User: What is the target, and where does the binder sit on it?

Reply: The target is a putative bacteriophage-related protein from an unclassified Thiomonas. The site combines a helix near the end of its sequence with a largely hydrophobic loop and a few neighboring residues. Every structure and every effect on binding described here is a computational prediction, not a measurement.

User: Here is the target sequence: MQHQTAHTDPRALLRKSQIIGGAGQQPLLPIKNTTFYALIQAGKFPAPKKIGRSSFWPAAEVFAAIEKLTAEG

And here is the starting binder, an antibody Fv: VH: QVQLQQPGAELVRPGASVKLSCKASGYTLLPVNFNWFKQRPDQGLEWIGRIFLLTGRTHYNQKFKDKAILTVDRSSSTAYMQLSSLTSEDSAVYYCTRSGWDVDRKRLSDYWGQGTSVTVSS VL: DVVMTQTPLSLPVSLGDQASISCRSSQTLVNSDGDNSLHWYLQKPGQSPKLLIYKASNRASGVPDRFSGSGSGTDFTLKISRVEAEDLGVYFCSQNLNNSVTFGGGTKLEIK

Co-folded model of the target and the binder:
């Protein structure tokens, strides 16, 4: 089985593994866990929404943050 | 290593359109930005616009809003720019660039294609 | 639009000299994160531009330490401490603040 294509639906909720990788998923931004949370703390990446014990990120916010990070601005 | 493939030259007639391609070789990472630049002889670089491969979202220099249309093909990691209503002022070298996470180098990287020379002549 | 003004337009040097290139912007390039969205490129004859310095002062990978960038806000400088033959070409500053990109007019570094 091929590995999963990165999620492109802006209305979805993403888990951390869909963003930075894990469980055979192709990451959107393949950075280390500590770097990921440092970006959140610095306000350069959106904070998660908690649903129970799980953290999720609205995909549209993730895409916009990554677009900005990769646009060198 | 990331490479951006652009055709070397295009010869087109005034009034026609041309569609330029910029293919990122060897990877499937979607969240990268493609920028397009125009360089005429004896002139600096002009930014035409940017497109985010993952979403297709575009940002244009207002000067080029009625001249250029940026698109992408996610399955082939290829960016396209269509230039319309060509005149001699459109004769230039057109560069594409790609910025985003570089899986091989494990950092953000910015890559330039070699450019496509467009010549508009009758 | 942000206007980028480079000086000088032409910079003749002898090999081994220091070179200094100025870039001024019509408005501050400090973004919301506190970074200067100002970058320097070198374009050698027949080649595409290559990134030298990003965010005013950071050398790109593989760029020798004789290249340094400084400045903040609206005034920026690129310095080359000892010019070598491989450094000849046209230098551009650029800004990418607020979803736009503009370039300075370029500085041609050439042998006297």

How do they meet?

Reply: Binder residues carry H: for the heavy chain or L: for the light chain, and target residues have no prefix. Numbering runs sequentially along each chain. The heavy-chain loops make most of the contacts, reaching Leu28 through Ile31 in the target loop and Phe63, Ile66, Glu67 and Thr70 on the helix. The light chain meets Glu72 and Gly73.

User: What does H:P31F do in CDR-H1?

Reply: Predicted affinity is lower than for the starting design, which remains the current lead. H:Pro31 rests against Leu28 and Ile66, and phenylalanine reaches the same pair. The larger ring finds no new partner and may crowd this spot.

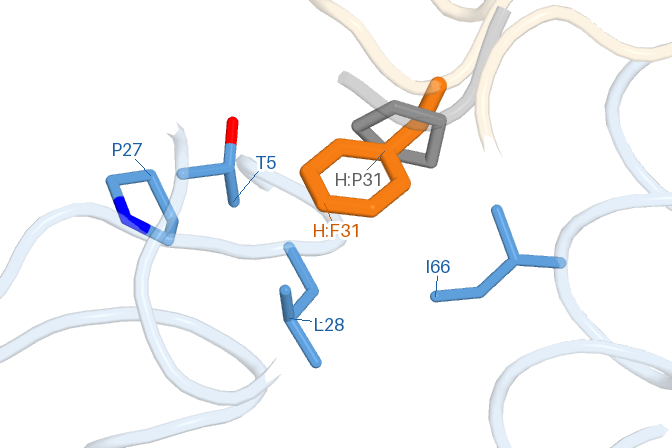
H:P31F near Pro27, Leu28 and Ile66, with the old side chain in gray, the new one in orange and target residues in blue. Here and below, any dashes link polar atoms that lie close in one sampled model; only those that persist from model to model count as bonds in the text.

User: What about H:R107E in CDR-H3?

Reply: Predicted binding is improved, and this variant becomes the current lead. Neither arginine nor glutamate keeps a steady contact with the target, so the contacts do not explain the gain. The charge reversal might act through longer-range electrostatics or the loop's shape.

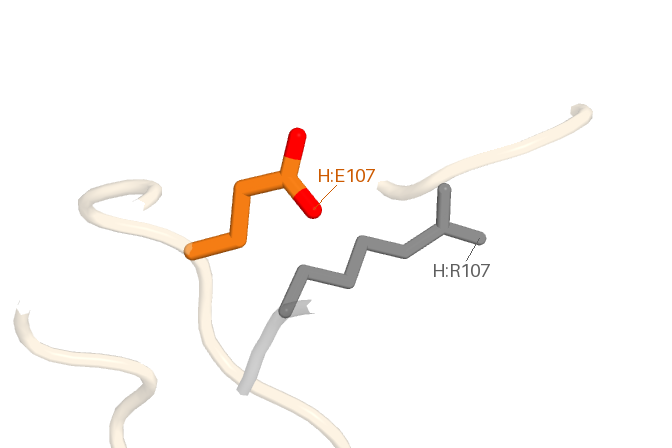
H:R107E, with the old binder laid onto the new pose and no target residue close enough to draw.

User: And L:K55L in CDR-L2 with L:N96G in CDR-L3?

Reply: The pair is predicted to destabilize the complex and is dropped. L:Lys55 grazes Glu72 and Gly73, while leucine grazes only Gly73. Glycine gives up the faint contacts of L:Asn96 with Ala71 and Glu72. Removing polar groups near the target's end may cost more than is gained elsewhere, where H:Leu54 meets Ile66 and H:Val103 meets Ile31. Neither replacement can be singled out.

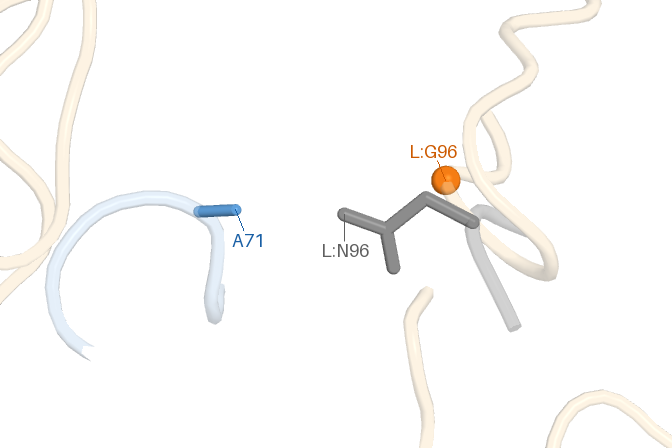
L:N96G beside target Ala71.

User: How does H:F52L in CDR-H2 fare with H:V103I in CDR-H3?

Reply: Predicted affinity is much lower, so the current lead stands. H:Phe52 lies against Ile66 and Glu67, whereas leucine keeps only Glu67. Valine and isoleucine at H:103 both touch Leu39. The backbone hydrogen bond from H:Trp101 to Thr70 also disappears, although L:Asn31 and L:Ser37 gain hydrogen bonds to Glu72. Poorer coverage of the helix is a plausible cause, but the two replacements are not separated.

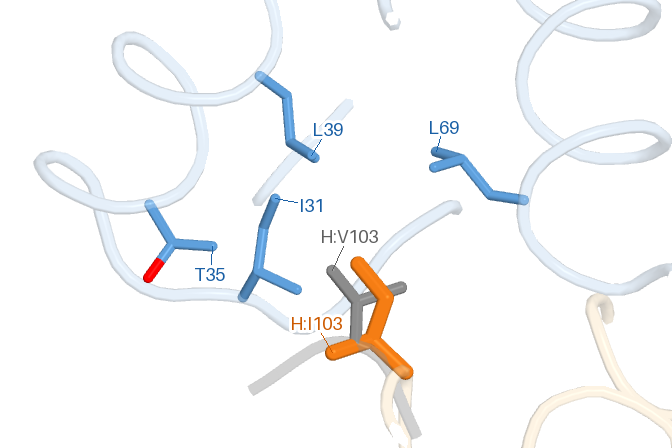
H:V103I among target Ile31, Thr35, Leu39 and Leu69.

User: What happens with L:N99Y in CDR-L3?

Reply: Predicted binding is essentially unchanged, and the replacement is not kept. L:Asn99 only brushes Glu72, while tyrosine spreads across Glu67, Lys68 and Ala71. Touching more of the target does not necessarily raise predicted affinity.

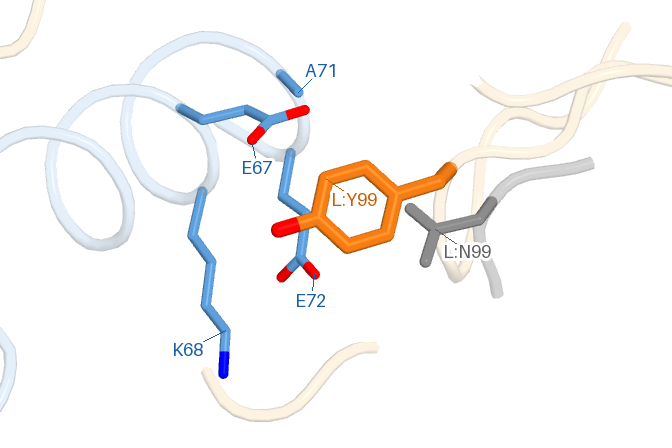
L:N99Y with target Glu67, Lys68, Ala71 and Glu72.

User: What about H:G100K and H:W101K together in CDR-H3?

Reply: They are predicted to be severely damaging and are discarded. In the current lead, H:Gly100 lightly touches Thr70, while H:Trp101 forms a backbone-to-backbone hydrogen bond with Thr70 and covers Thr70, Glu72 and Gly73. The variant cannot be placed reliably on the target, so its contacts are unknown. Two adjacent flexible, charged side chains may be a poor substitute for a glycine and a broad aromatic ring.

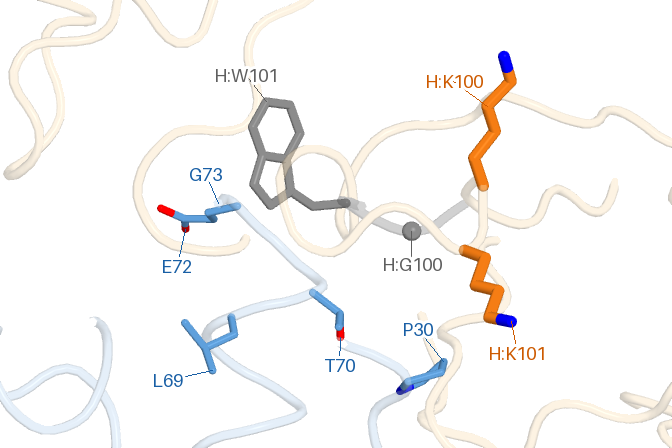
H:G100K and H:W101K laid onto the earlier design's pose, near target Pro30, Leu69, Thr70, Glu72 and Gly73.

User: And H:D104N, in the same loop?

Reply: It is predicted to be tolerated, with no clear gain, so aspartate stays. H:Asp104 sits against Ile31 and Lys32 and hydrogen bonds to Thr35 and the Lys32 backbone. Asparagine bonds to the Pro30 backbone instead, while H:Val103 moves from Leu39 to Ile31. Along with new contacts from H:Val32 to Thr70 and H:Leu54 to Ile66, this looks like an even trade.

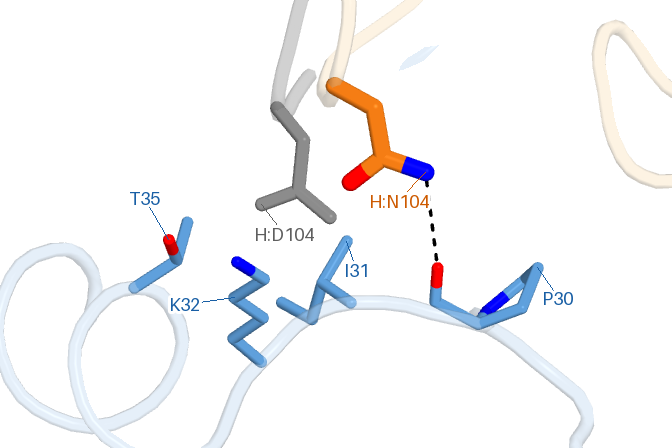
H:D104N beside target Pro30, Ile31, Lys32 and Thr35.

User: What does H:W101P do?

Reply: Predicted binding is sharply reduced, and tryptophan is retained. No trustworthy bound arrangement emerges for this variant. Proline lacks both the large ring that covers the helix end and a backbone NH, and it restricts the loop's shape. Any of these could disrupt the contact with Thr70.

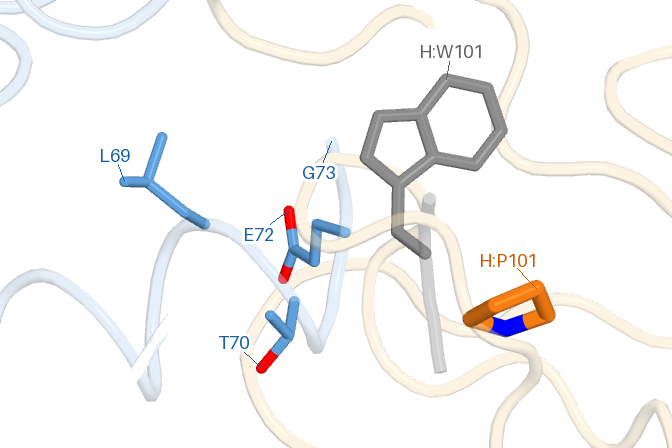
H:W101P laid onto the earlier design's pose, near target Leu69, Thr70, Glu72 and Gly73.

User: How about H:P31A in CDR-H1?

Reply: This replacement is predicted to be advantageous, and it joins H:R107E in the current lead. Proline leans on Leu28, whereas alanine lightly touches Leu28, Ile66 and Thr70. H:Leu54 also gains a contact with Thr8. Taken with the phenylalanine result, this suggests that a small residue with a freer backbone settles more easily between the target's loop and helix.

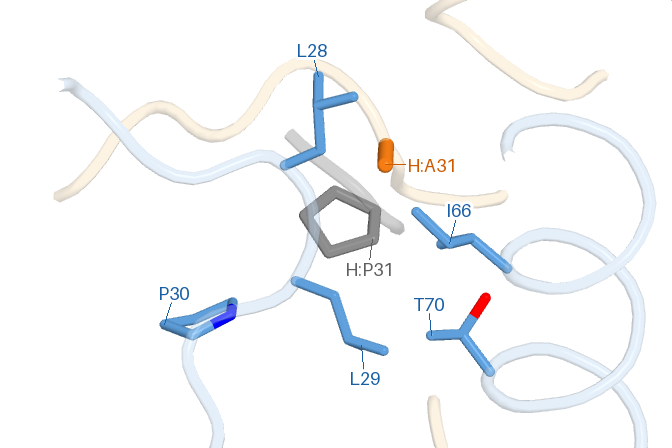
H:P31A among target Leu28, Leu29, Pro30, Ile66 and Thr70.

User: What comes of H:L54A in CDR-H2 with H:S99T in CDR-H3?

Reply: Predicted affinity is lower, and neither is carried forward. H:Leu54 spans Thr8, Leu28 and Phe63, but alanine reaches only Phe63. Threonine loses the slight contact of H:Ser99 with Thr70. Although H:Phe52 now meets Phe63, the hydrophobic patch is probably less well filled. Either replacement could contribute to the loss.

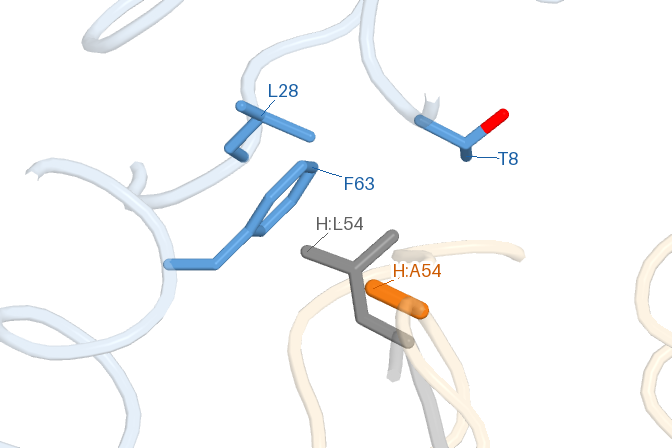
H:L54A facing target Thr8, Leu28 and Phe63.

User: And H:L54M with H:G100Y, in those same loops?

Reply: Together they are predicted to stabilize the complex, and both enter the current lead. Methionine keeps Leu28 and Phe63 and exchanges Thr8 for Ile66, so its flexible, nonpolar chain may suit that patch. Tyrosine presses against Thr70, which glycine hardly reaches. Thr70 also gains a hydrogen bond from the H:Ala31 backbone and loses one from H:Asn33. The credit belongs to the pair.

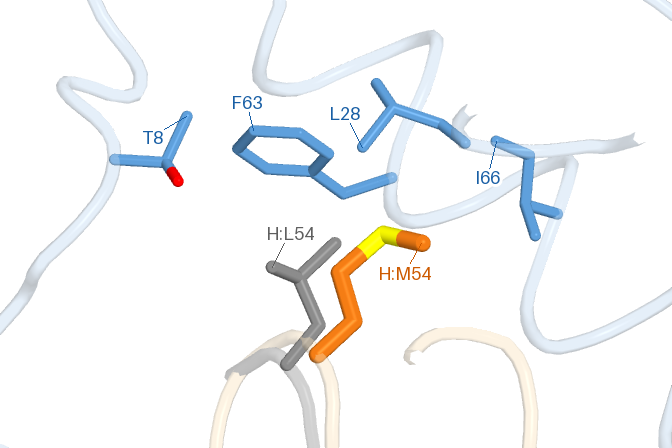
H:L54M with target Thr8, Leu28, Phe63 and Ile66.

User: What about H:R57K in CDR-H2 with L:D35A in CDR-L1?

Reply: Predicted affinity is about the same, so the current lead stays. H:Arg57 lies along Glu67 and forms a salt bridge with it, while lysine makes only a glancing contact. Neither residue at L:35 steadily touches the target. The salt bridge may be dispensable when a positive charge remains nearby, unless the second replacement offsets its loss.

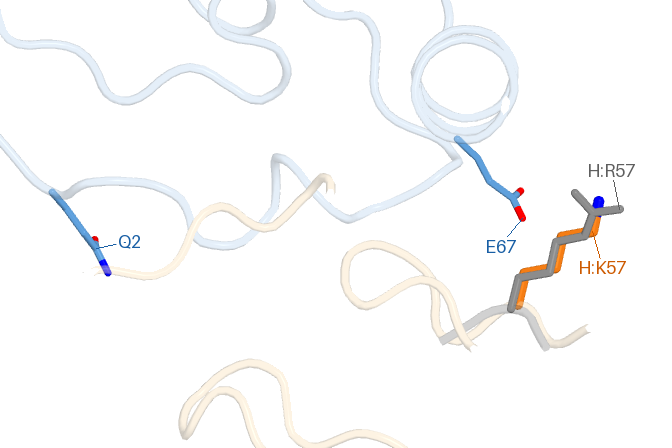
H:R57K near target Gln2 and Glu67.

User: How does H:T55E in CDR-H2 fare?

Reply: It is predicted to destabilize the complex greatly and is left out. Glutamate touches Phe63 as threonine does, but the binder shifts. H:Phe52 and H:Met54 both lose Ile66, and H:Ala31 loses its backbone hydrogen bond to Thr70. A longer, negative side chain probably fits poorly against a hydrophobic surface one helical turn from Glu67.

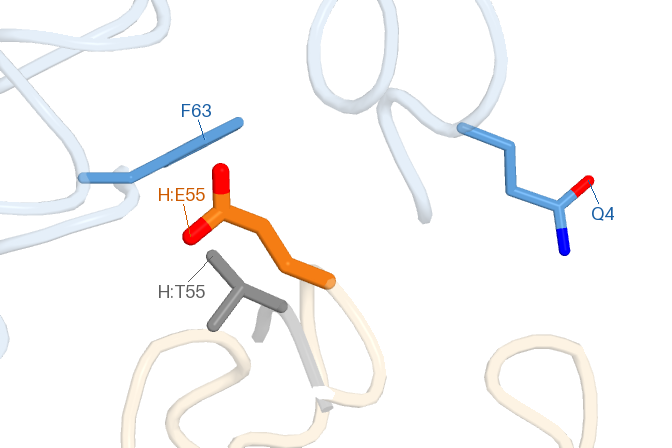
H:T55E beside target Gln4 and Phe63.

User: And H:L29I in CDR-H1?

Reply: The variant leaves predicted binding roughly unchanged and is not adopted. Both isomers rest on Pro30, and a new contact between H:Arg74 and Thr8 brings no evident benefit. Either branched, nonpolar shape seems to suit the proline ring.

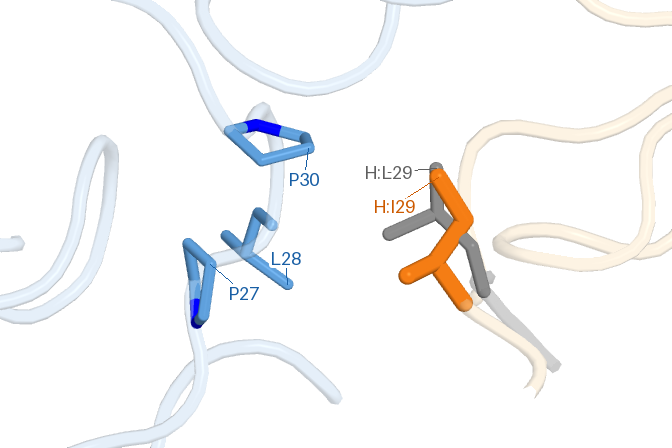
H:L29I next to target Pro27, Leu28 and Pro30.

User: What happens with H:F52T and H:Y100G?

Reply: Predicted affinity is far lower, so both aromatic residues stay. Threonine loses the contact of H:Phe52 with Ile66 and scarcely reaches Glu67. Glycine only skims Thr70 and Glu72, where tyrosine sits firmly on Thr70. Removing two rings probably leaves the helix poorly covered, though their individual shares are unknown.

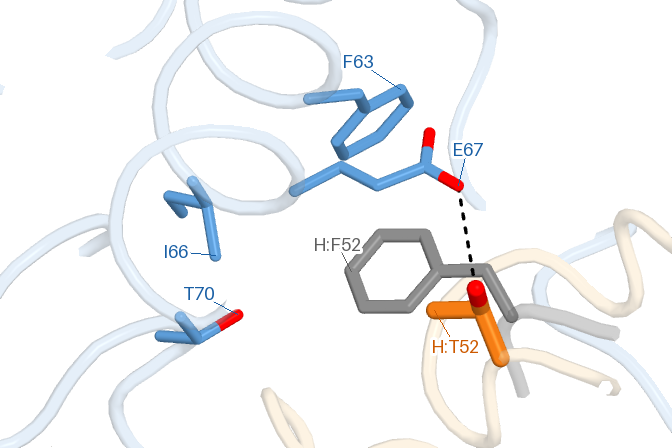
H:F52T facing target Phe63, Ile66, Glu67 and Thr70.

User: What does H:F52Y do by itself?

Reply: It is predicted to be highly damaging, and phenylalanine is kept. Tyrosine retains Glu67 but loses Ile66 as the binder moves. H:Met54 also leaves Ile66, and the H:Ala31 bond to Thr70 breaks, while H:Leu108 and L:Asn96 pick up Glu72. The only addition is a hydroxyl, which suggests that this spot has little room for an extra polar group.

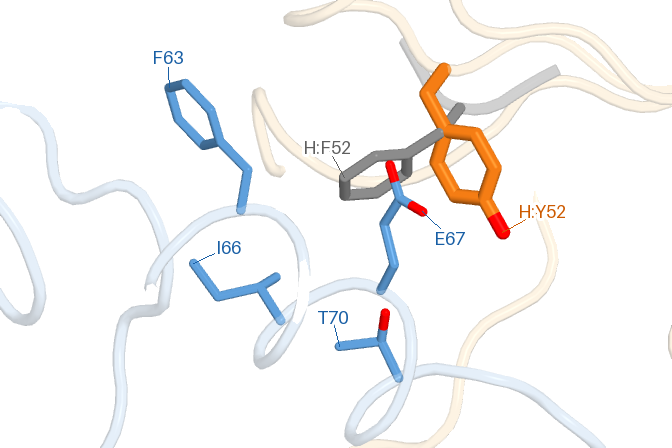
H:F52Y with target Phe63, Ile66, Glu67 and Thr70.

User: And H:R57Y?

Reply: Predicted binding is greatly reduced, and the current lead stands. The salt bridge to Glu67 is gone. In a shifted pose, tyrosine lies along His7, Thr8, Asp9 and Pro10 and hydrogen bonds to Asp9. Unlike lysine, it removes the positive charge and adds a rigid ring, which may draw the loop out of its position on the helix.

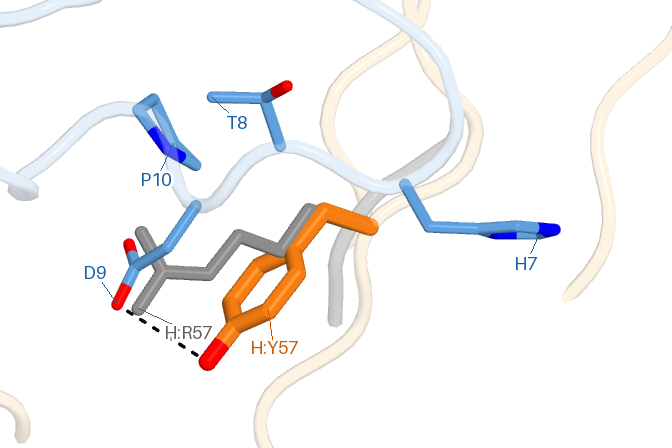
H:R57Y near target His7, Thr8, Asp9 and Pro10, with the old binder laid onto the new pose.

User: Which design is best overall?

Reply: It is the one carrying H:P31A, H:L54M, H:G100Y and H:R107E, with the light chain unchanged. Its predicted affinity is much higher than the starting design's, and its interface is modelled with confidence.

Its sequence is: VH: QVQLQQPGAELVRPGASVKLSCKASGYTLLAVNFNWFKQRPDQGLEWIGRIFLMTGRTHYNQKFKDKAILTVDRSSSTAYMQLSSLTSEDSAVYYCTRSYWDVDRKELSDYWGQGTSVTVSS VL: DVVMTQTPLSLPVSLGDQASISCRSSQTLVNSDGDNSLHWYLQKPGQSPKLLIYKASNRASGVPDRFSGSGSGTDFTLKISRVEAEDLGVYFCSQNLNNSVTFGGGTKLEIK

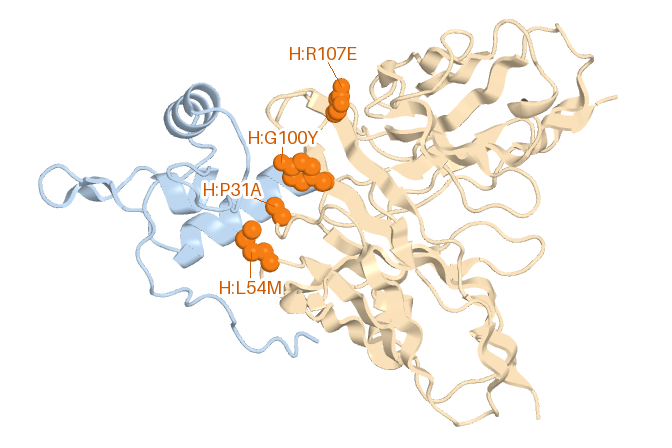
The whole final complex, with the target in pale blue, the binder in pale orange and the side chains that differ from the start as orange spheres.

User: What does this target want from a binder?

Reply: The predictions favor close, nonpolar coverage of Leu28, Phe63 and Ile66. That means phenylalanine at H:52, a small residue such as alanine at H:31, and threonine over glutamate at H:55. Methionine at H:54 is favored in combination with tyrosine at H:100, which joins H:Trp101 and two backbone hydrogen bonds in holding Thr70.

Around this core, the predictions favor a positive residue at H:57 facing Glu67 and, for reasons the contacts do not show, glutamate over arginine at H:107. Leucine or isoleucine serves at H:29, and aspartate or asparagine at H:104. The light chain adds a salt bridge from L:Asp33 to Lys44 and a contact from L:Lys55 to Gly73.

The predictions argue against a bulky ring at H:31, tyrosine at H:57, and replacing H:Trp101 with proline or the H:100 and H:101 pair with lysines. They also favor leaving H:Phe52 alone, since every variant that changes it, even to tyrosine, has much lower predicted affinity.